Scientist: How does an antibody hold a surface where oily side chains lie among charged ones, across helices, strands and an exposed tail? That is the problem posed by UPF0102 protein BVG79_00261 from Rhodobacterales.

The target sequence: MTNGLRNTLQGAAAEDAVLRHYQALGANLLHRRWRGAGAEIDLILQHADLTLFVEVKSAPTFDRAAFALSPAQAQRIIRAADSYMAGRLQPTRLDLALVDGQGHVRVIENAFFI

The starting Fv: VH: QVQLQQSRAELARPGASVKMSCKASGYDFTEYAIQWVKQRPGQALEWIGYILSLGDTAKNNQKFKDKATLTADKSSSTAYMQLSSLTSDDSAVYYCARLGSSKDYWGQGTTLTVSS VL: DIVLTQSPAILSVTPGDSVSLSCRASQSVSLMLHWYQQRSHESPRLLITYVVTLASGIPSRFSGNGSGTDFTLNINSVETEDFGMYFCQQTLNVPFTFGGGTKLEIK

Folding the sequences together gives this model.
Amino acid sequence: MTNGLRNTLQGAAAEDAVLRHYQALGANLLHRRWRGAGAEIDLILQHADLTLFVEVKSAPTFDRAAFALSPAQAQRIIRAADSYMAGRLQPTRLDLALVDGQGHVRVIENAFFI
Amino acid sequence: QVQLQQSRAELARPGASVKMSCKASGYDFTEYAIQWVKQRPGQALEWIGYILSLGDTAKNNQKFKDKATLTADKSSSTAYMQLSSLTSDDSAVYYCARLGSSKDYWGQGTTLTVSS
Amino acid sequence: DIVLTQSPAILSVTPGDSVSLSCRASQSVSLMLHWYQQRSHESPRLLITYVVTLASGIPSRFSGNGSGTDFTLNINSVETEDFGMYFCQQTLNVPFTFGGGTKLEIK
């Protein structure tokens, strides 16, 4: 297994943990690793009438995971979410989900609508 | 219930610095960013920047890069903004806010007066 | 920076009138456009996110429409508590700029 493939599989495990977190709250998966407008959105979910766009960051600690999101990446994710909505006028939220070295999940809600 | 309590009004001389606080309660401070907004009397809102307490991530409007420094203390659930090299243009009300997609929360504002 | 231009600057109305407030962006902000209300001597509060979505607790007499560069906030049957300032904000590009505001005042 190459380092790039191993990193992809470890990222998928973090995404799975985050997906389970949202599913326990009643959300349903719409898309995984959706691409648009030159960026990739890790998870797109539906919770009632709300469309959720989730970026997943993992690191040994939550502080390090939060530090990993760059302003440039945040802007690209916002544009990708806008592209996904394609003019549909529905409630949306953009979240940052953090996974620590033990697999614990913490969510920063609306981290991109700053 | 969510509350943002800001520090008291400030009176300062030109050239000085002030540091304002915004204490959050009623929610997990690490789950939301705190944004800072300036409003001079009778004027529009002006976005200063945000601070995310996890990872010490701050992003300023470039206009305020050398004016405002944003920090946060997780242990006290408090965000801070320091304004430096004060001039009369810095006289304004400064708000902290937790902005959301369905519900926002604002502090009551801190008035800064920079007098000659 | 994306400039948001609000018009009119002042709108004088009688309670019960219906009004529309305009916000125009210097470049497309797509659906990343939000509206705030600020009553005299109060903090701002969110009215509408993403052009059309009412914030929690906001009465249905408020509505929004538009896309791209041209956006409108509508208030059906203005009530006395609606007088004050209204601001639009875009969140597509940093810095997340506000419009200059429209003052809604009693005629």
């Amino acid at each position: 297994m190459t380092n790039g493939l191993r990193n992809t599989l470890q990222g998928a495990a973090a995404e799975d943990a985050v997906l389970r977190h949202y599913q326990a709250l009643g959300a349903n998966l719409l898309h995984r690793r959706w691409r648009g407008a030159g960026a990739e959105i890790d998870l797109i979910l539906q919770h009632a009438d709300l469309t959720l766009f989730v970026e997943v960051k993992s690191a040994p600690t939550f502080d390090r995971a939060a530090f990993a999101l760059s302003p440039a990446q945040a802007q690209r994710i916002i544009r990708a979410a806008d592209s996904y909505m394609a003019g549909r006028l529905q409630p949306t939220r953009l979240d940052l989900a953090l996974v620590d070295g033990q697999g614990h999940v913490r969510v920063i809600e609306n981290a991109f609508f700053i | 219930q969510v509350q943002l309590q800001q520090s008291r009004a400030e009176l300062a001389r030109p050239g000085a610095s002030v540091k304002m606080s915004c204490k959050a309660s009623g929610y997990d401070f690490t789950e939301y960013a705190i944004q800072w907004v300036k409003q001079r009397p009778g004027q529009a809102l002006e976005w200063i920047g945000y601070i995310l307490s996890l990872g010490d991530t701050a992003k300023n409007n470039q206009k305020f890069k050398d004016k405002a420094t944003l920090t946060a203390d997780k242990s006290s659930s408090t965000a801070y903004m320091q304004l430096s090299s004060l001039t009369s243009d810095d006289s304004a009300v400064y708000y902290c806010a937790r902005l959301g997609s369905s519900k926002d929360y604002w502090g009551q504002g801190t008035t800064l007066t920079v007098s000659s | 920076d994306i400039v948001l231009t609000q018009s009119p600057a002042i709108l004088s109305v009688t309670p019960g009138d219906s009004v529309s407030l305009s916000c125009r962006a210097s470049q497309s902000v797509s659906l990343m456009l939000h509206w705030y209300q600020q009553r005299s001597h109060e903090s701002p509060r969110l009215l509408i996110t993403y052009v059309v979505t009412l914030a929690s607790g906001i009465p249905s007499r408020f509505s929004g429409n538009g896309s791209g560069t041209d956006f409108t906030l509508n208030i059906n049957s203005v009530e006395t508590e609606d007088f004050g300032m209204y601001f639009c904000q875009q969140t597509l590009n940093v810095p997340f700029t506000f419009g200059g505001g429209t003052k809604l005042e009693i005629k």

Colleague: Greasy patches generally want cover, while buried polar groups need partners. All structures and outcomes here are computed, not measured, so any change in binding is a prediction. Numbering runs sequentially along each chain.

Scientist: What does heavy Gly55Phe/Leu99Thr do, in CDR-H2 and CDR-H3?

Colleague: It underperforms the starting design in silico. Originally, the Gly55 backbone hydrogen-bonds to target Asp63, and Leu99 grazes target Asn110 and Phe113. The variant has no reliable pose, so neither substitution can be singled out.

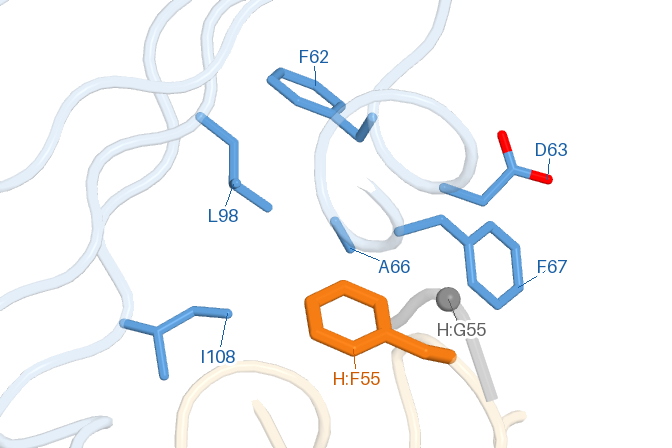
Heavy Gly55Phe near target Asp63, Ala66 and Phe67, with the old side chain gray, the new one orange and target residues blue. Each close-up shows one of several predicted models, with close polar atoms joined by dashes; a bond that most other predictions lack is treated as absent in the text.

Scientist: And heavy Ser53Gly, in CDR-H2?

Colleague: That underperforms badly, with no dependable placement. Ser53 only brushes target Asp63, so contacts explain little. Glycine may make the loop too flexible.

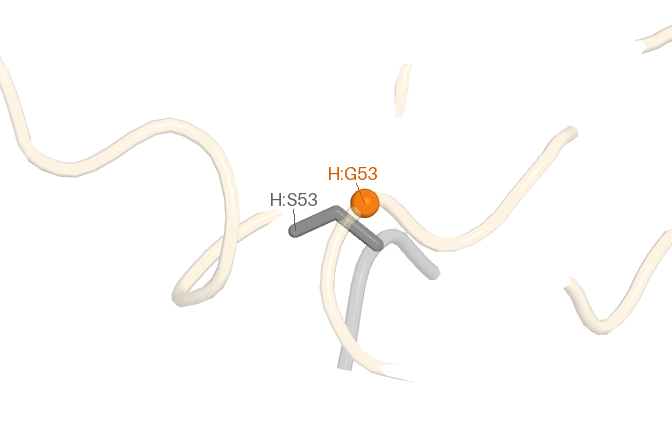
Heavy Ser53Gly, with no target residue close enough to draw.

Scientist: What about heavy Leu99Lys with light Thr53Leu, in CDR-L2?

Colleague: The pair falls far below the start in silico. Light Thr53 originally rests against target Pro91, and heavy Leu99 borders target Phe113. A charge beside that ring could be costly, but the pose is uncertain and both positions change.

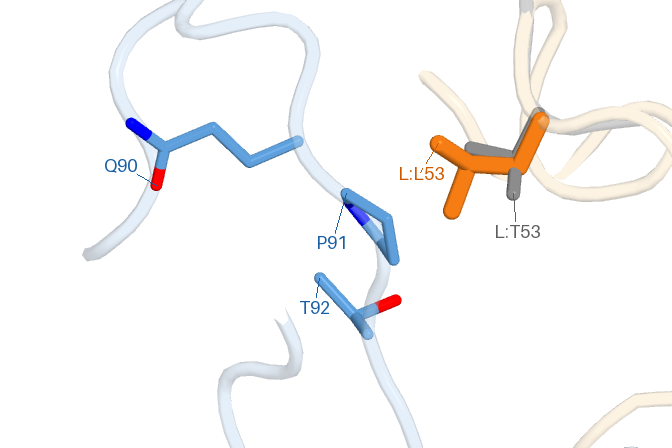
Light Thr53Leu, laid onto the earlier design's pose, near target Gln90, Pro91 and Thr92.

Scientist: Heavy Leu54Pro with light Leu92Thr, in CDR-L3?

Colleague: This variant underperforms. Heavy Leu54 originally covers target Phe62 and Asp63, while light Leu92 skims target Gln75 and Ile78. Both replacements offer less hydrophobic reach, a possible cause, though no trustworthy pose emerges.

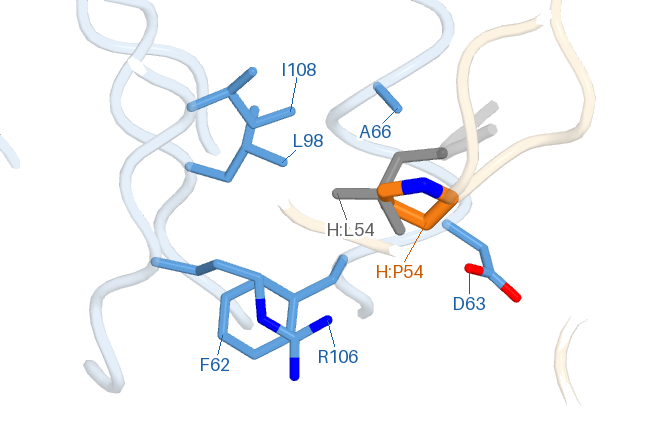
Heavy Leu54Pro near target Phe62, Asp63 and Ala66.

Scientist: How does light Tyr50Phe/Leu92Lys fare?

Colleague: It underperforms by a wide margin. CDR-L2's Tyr50, originally against target Thr92, loses its hydroxyl, and position 92 gains a charge near target Ile78. Without a credible pose, the cause stays open.

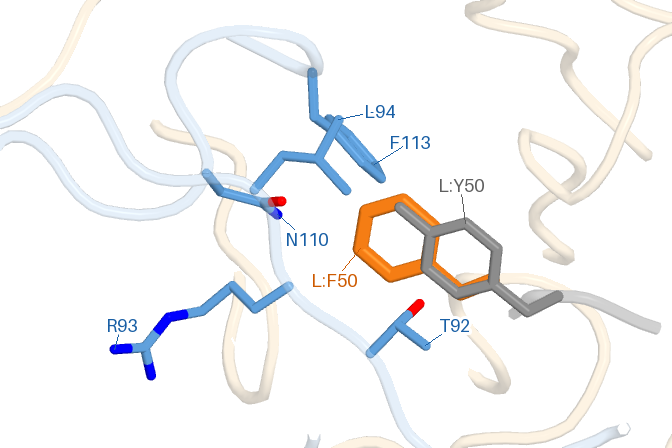
Light Tyr50Phe near target Thr92, Arg93, Asn110 and Phe113.

Scientist: Heavy Ala33Ile, in CDR-H1, with light Leu92Phe?

Colleague: Together they outperform the start in silico and become the running best. Heavy position 33 shifts from target Ile114 to Phe113, and light Phe92 lies against target Ile78 and Arg79, improving on leucine's glancing touch. Heavy Gly100 gains a backbone hydrogen bond to target Asn110, although heavy Gln35 and Tyr50 release target Ile114. Larger hydrophobes probably fill space better, but the credit is shared.

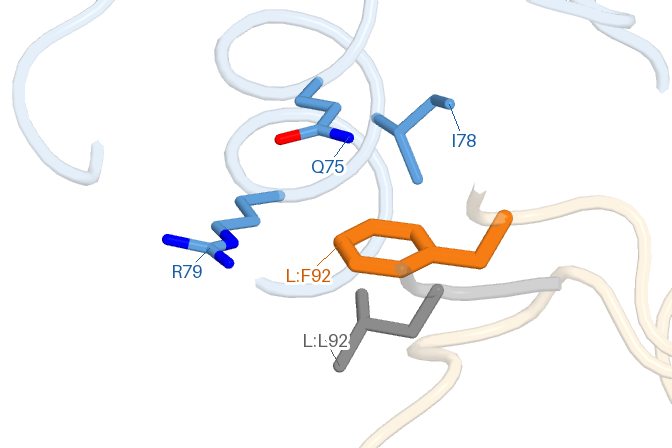
Light Leu92Phe near target Gln75, Ile78 and Arg79.

Scientist: What happens with heavy Ser102Gln, in CDR-H3?

Colleague: It ties the running best and is not kept. Serine has no consistent partner, and glutamine only skirts target Leu50, Arg93 and Asn110, apparently too lightly to matter.

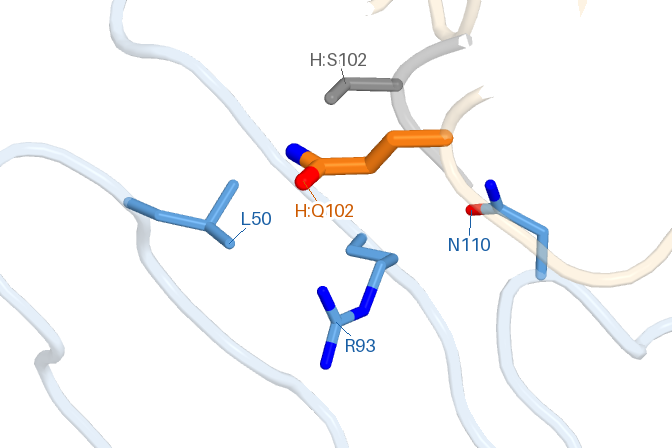
Heavy Ser102Gln near target Leu50, Arg93 and Asn110.

Scientist: And heavy Tyr50Phe, in CDR-H2?

Colleague: Performance is level in silico, so tyrosine stays. Tyrosine touches target Phe113 and hydrogen-bonds to its backbone. Phenylalanine gives up that bond but also reaches target Ile114, perhaps an even trade.

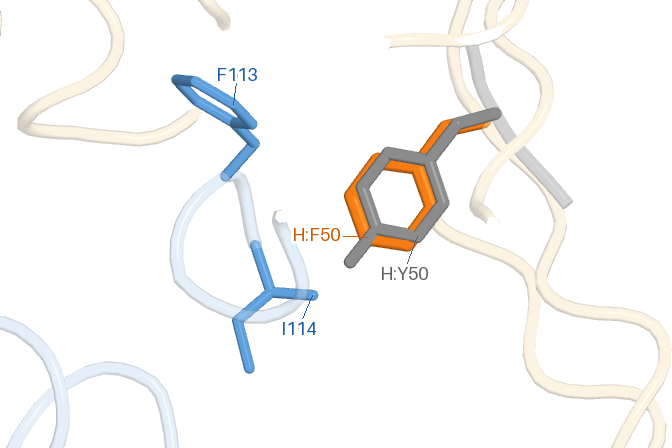
Heavy Tyr50Phe near target Phe113 and Ile114.

Scientist: Heavy Thr57Ile, in CDR-H2, with light Ser30Thr, in CDR-L1?

Colleague: This pair strongly outperforms the running best and replaces it. Heavy Thr57 hardly reaches target Phe67, whereas isoleucine nestles against target Ala66 and Phe67, a natural nonpolar match. Light Thr30 still touches target Asp82 but loses serine's hydrogen bond. Heavy Glu31 also gains a salt bridge to target Arg106. Isoleucine is a plausible driver, though never tested alone.

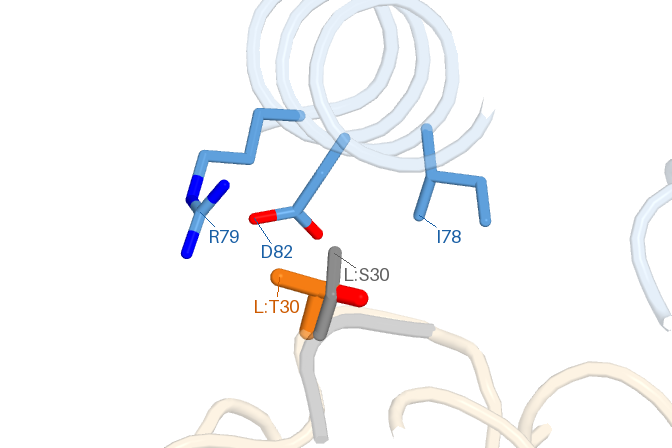
Light Ser30Thr near target Ile78, Arg79 and Asp82.

Scientist: What does heavy Tyr50Asn give?

Colleague: It outperforms in silico and is carried forward. Asparagine keeps the hydrogen bond to target Phe113's backbone while shedding the ring's contacts. Heavy Ile33 now also reaches target Ala111 and Ile114, and heavy Lys59 hydrogen-bonds to that isoleucine's backbone. A smaller polar residue seems to let the tail settle in, whereas phenylalanine retains the bulk.

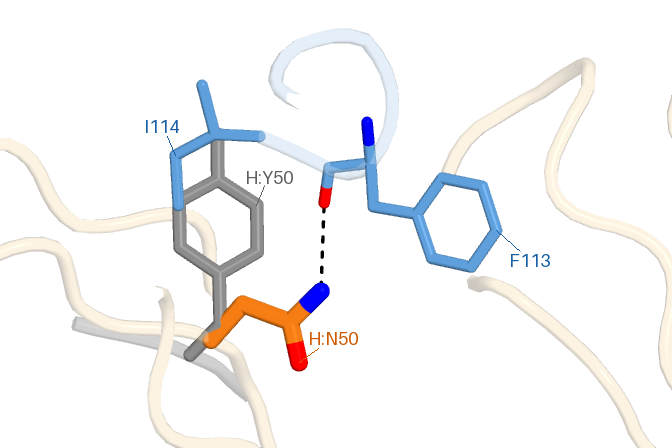
Heavy Tyr50Asn near target Phe113 and Ile114.

Scientist: Heavy Ser101Val, in CDR-H3, with light Leu31Gln, in CDR-L1?

Colleague: The combination underperforms the running best. Valine still meets target Arg93 but cannot make serine's hydrogen bond to target Glu109. Light Gln31 touches target Asp82, as leucine does. Heavy Asn50 also loses its bond to the tail, so the missing polar links may be responsible.

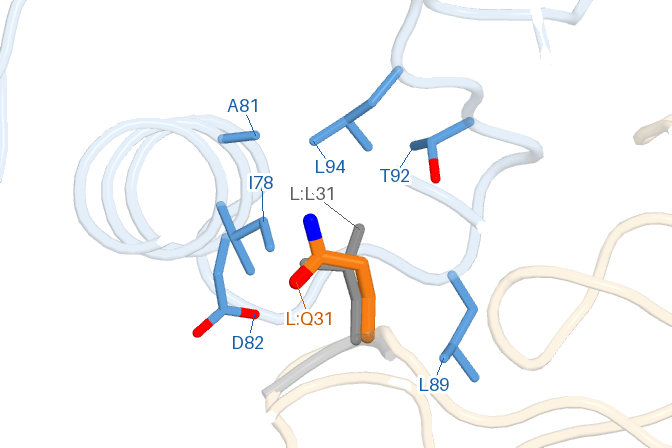
Light Leu31Gln near target Ile78, Asp82 and Leu89.

Scientist: How about heavy Glu31Ile/Tyr32Val, in CDR-H1?

Colleague: It matches the running best in silico, without replacing it. Ile31 exchanges the salt bridge to target Arg106 for faint contacts, and Val32 loses tyrosine's slight touch on target Glu109. That bridge looks dispensable, perhaps because water competes for exposed charges.

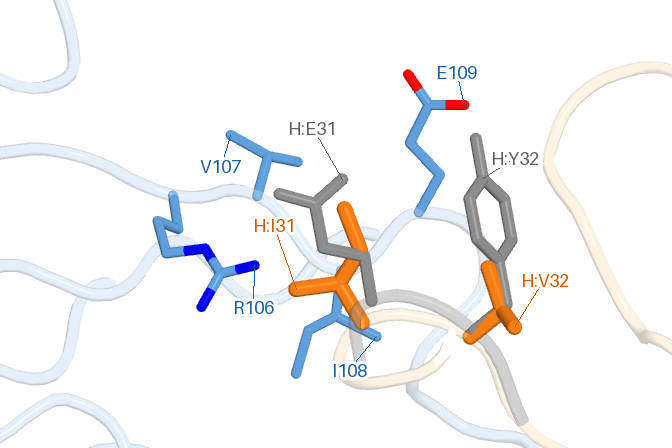
Heavy Glu31Ile/Tyr32Val near target Arg106, Val107, Ile108 and Glu109.

Scientist: Heavy Leu52Lys, in CDR-H2, with light Asn93Thr, in CDR-L3?

Colleague: These underperform severely. Heavy Leu52 sits against target Ile108, and lysine brings a charge against both that residue and target Ile114. Light Thr93 loses asparagine's hydrogen bond to target Gln75, and both salt bridges to target Arg106 disappear. Burying lysine is a likely penalty, but it isn't isolated.

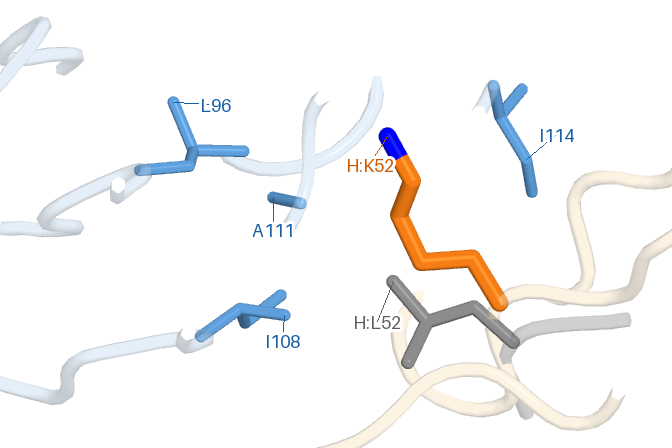
Heavy Leu52Lys near target Ile108, Ala111 and Ile114.

Scientist: And heavy Glu31Arg/Leu54Phe?

Colleague: In silico, it underperforms. Arg31 replaces the salt bridge with a like charge beside target Arg106. Phe54 keeps target Phe62 and Asp63 but trades Ala66 for Ile108, and heavy Gly55 loses its hydrogen bond to target Asp63. Either repulsion or a displaced loop could explain it.

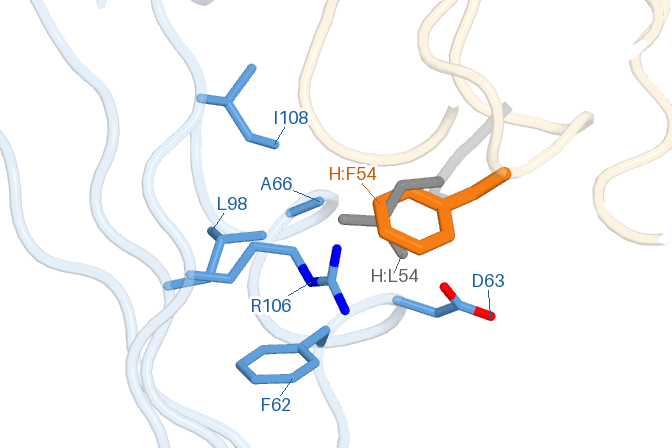
Heavy Leu54Phe near target Phe62, Asp63, Ala66 and Ile108.

Scientist: What about heavy Gly55Asp?

Colleague: It underperforms the running best. Aspartate touches target Ala66, but glycine's backbone bond to target Asp63 is gone, and heavy Ile57 leaves that alanine. This turn probably has little room for a side chain, particularly an acid beside another acid.

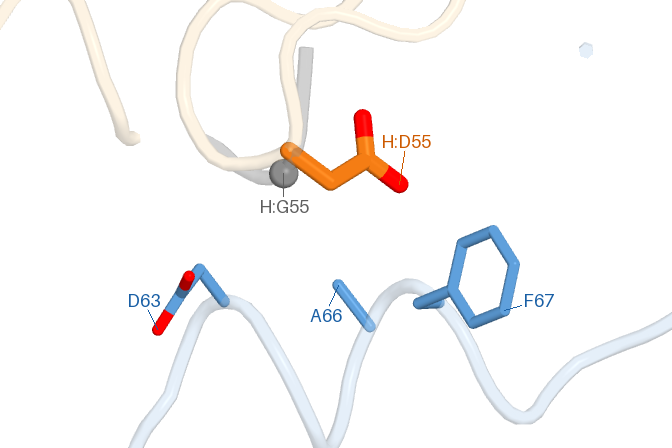
Heavy Gly55Asp near target Asp63, Ala66 and Phe67.

Scientist: Heavy Glu31Arg by itself?

Colleague: It comes out even in silico and is not adopted. Arginine still lies against target Arg106, although the salt bridges from heavy positions 28 and 31 vanish. That suggests the earlier pair suffers from Leu54Phe, alone or in combination.

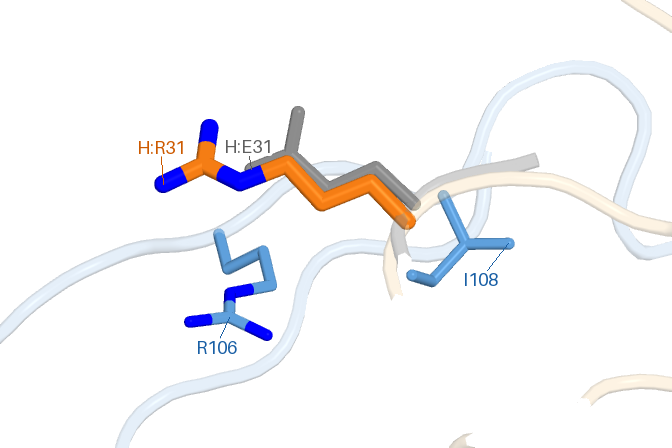
Heavy Glu31Arg near target Arg106 and Ile108.

Scientist: And light Tyr50Phe/Phe92Gly?

Colleague: The variant underperforms. Phe50 stays along target Thr92, Arg93 and Leu94 but loses the hydrogen bond to Asn110 and the contact with Phe113. Gly92 retains a backbone bond to target Gln75 while uncovering Ile78 and Arg79. Either loss could matter.

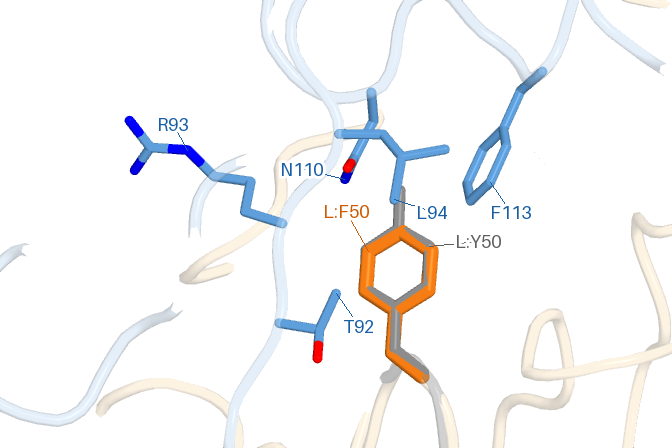
Light Tyr50Phe near target Thr92, Arg93, Leu94, Asn110 and Phe113.

Scientist: Which design is best overall?

Colleague: The one carrying heavy Ala33Ile/Tyr50Asn/Thr57Ile and light Ser30Thr/Leu92Phe. It far outperforms the start in silico, with a confidently predicted interface.

Its sequence: VH: QVQLQQSRAELARPGASVKMSCKASGYDFTEYIIQWVKQRPGQALEWIGNILSLGDIAKNNQKFKDKATLTADKSSSTAYMQLSSLTSDDSAVYYCARLGSSKDYWGQGTTLTVSS VL: DIVLTQSPAILSVTPGDSVSLSCRASQSVTLMLHWYQQRSHESPRLLITYVVTLASGIPSRFSGNGSGTDFTLNINSVETEDFGMYFCQQTFNVPFTFGGGTKLEIK

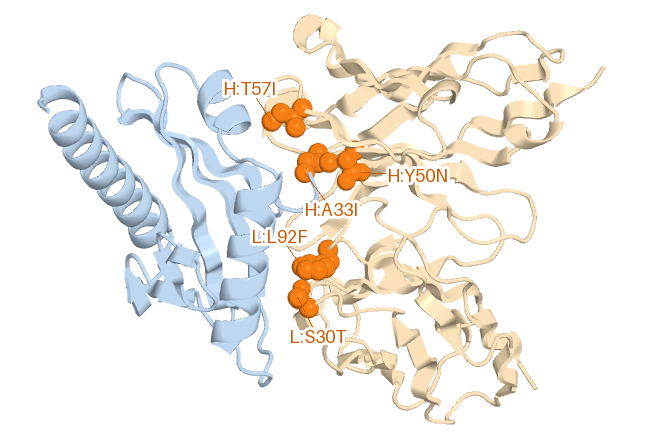
The whole final complex, target pale blue and binder pale orange, with side chains that differ from the start as orange spheres.

Scientist: So what does this target want from a binder?

Colleague: The predictions favor hydrophobic cover in three places: heavy Ile33 and light Phe96 at the target's Phe113 tail; heavy Leu54 and Ile57 over target Phe62, Ala66 and Phe67; and light Phe92 against target Ile78 and Arg79. The gains at 33, 57 and 92 all come from paired substitutions, so their individual worth is inferred.

They also favor compact, polar asparagine at heavy 50, bonding to the tail's backbone, and retaining heavy Ser53 and Gly55. Less certainly, they favor keeping the hydrogen bonds from heavy Ser101 and light Tyr50 and Asn93. Avoid lysine at heavy 52 and 99 or light 92, and proline or phenylalanine at heavy 54, though each is tested only alongside another change. Heavy 31 and 102 appear tolerant, and salt bridges to target Arg106 add little predicted binding.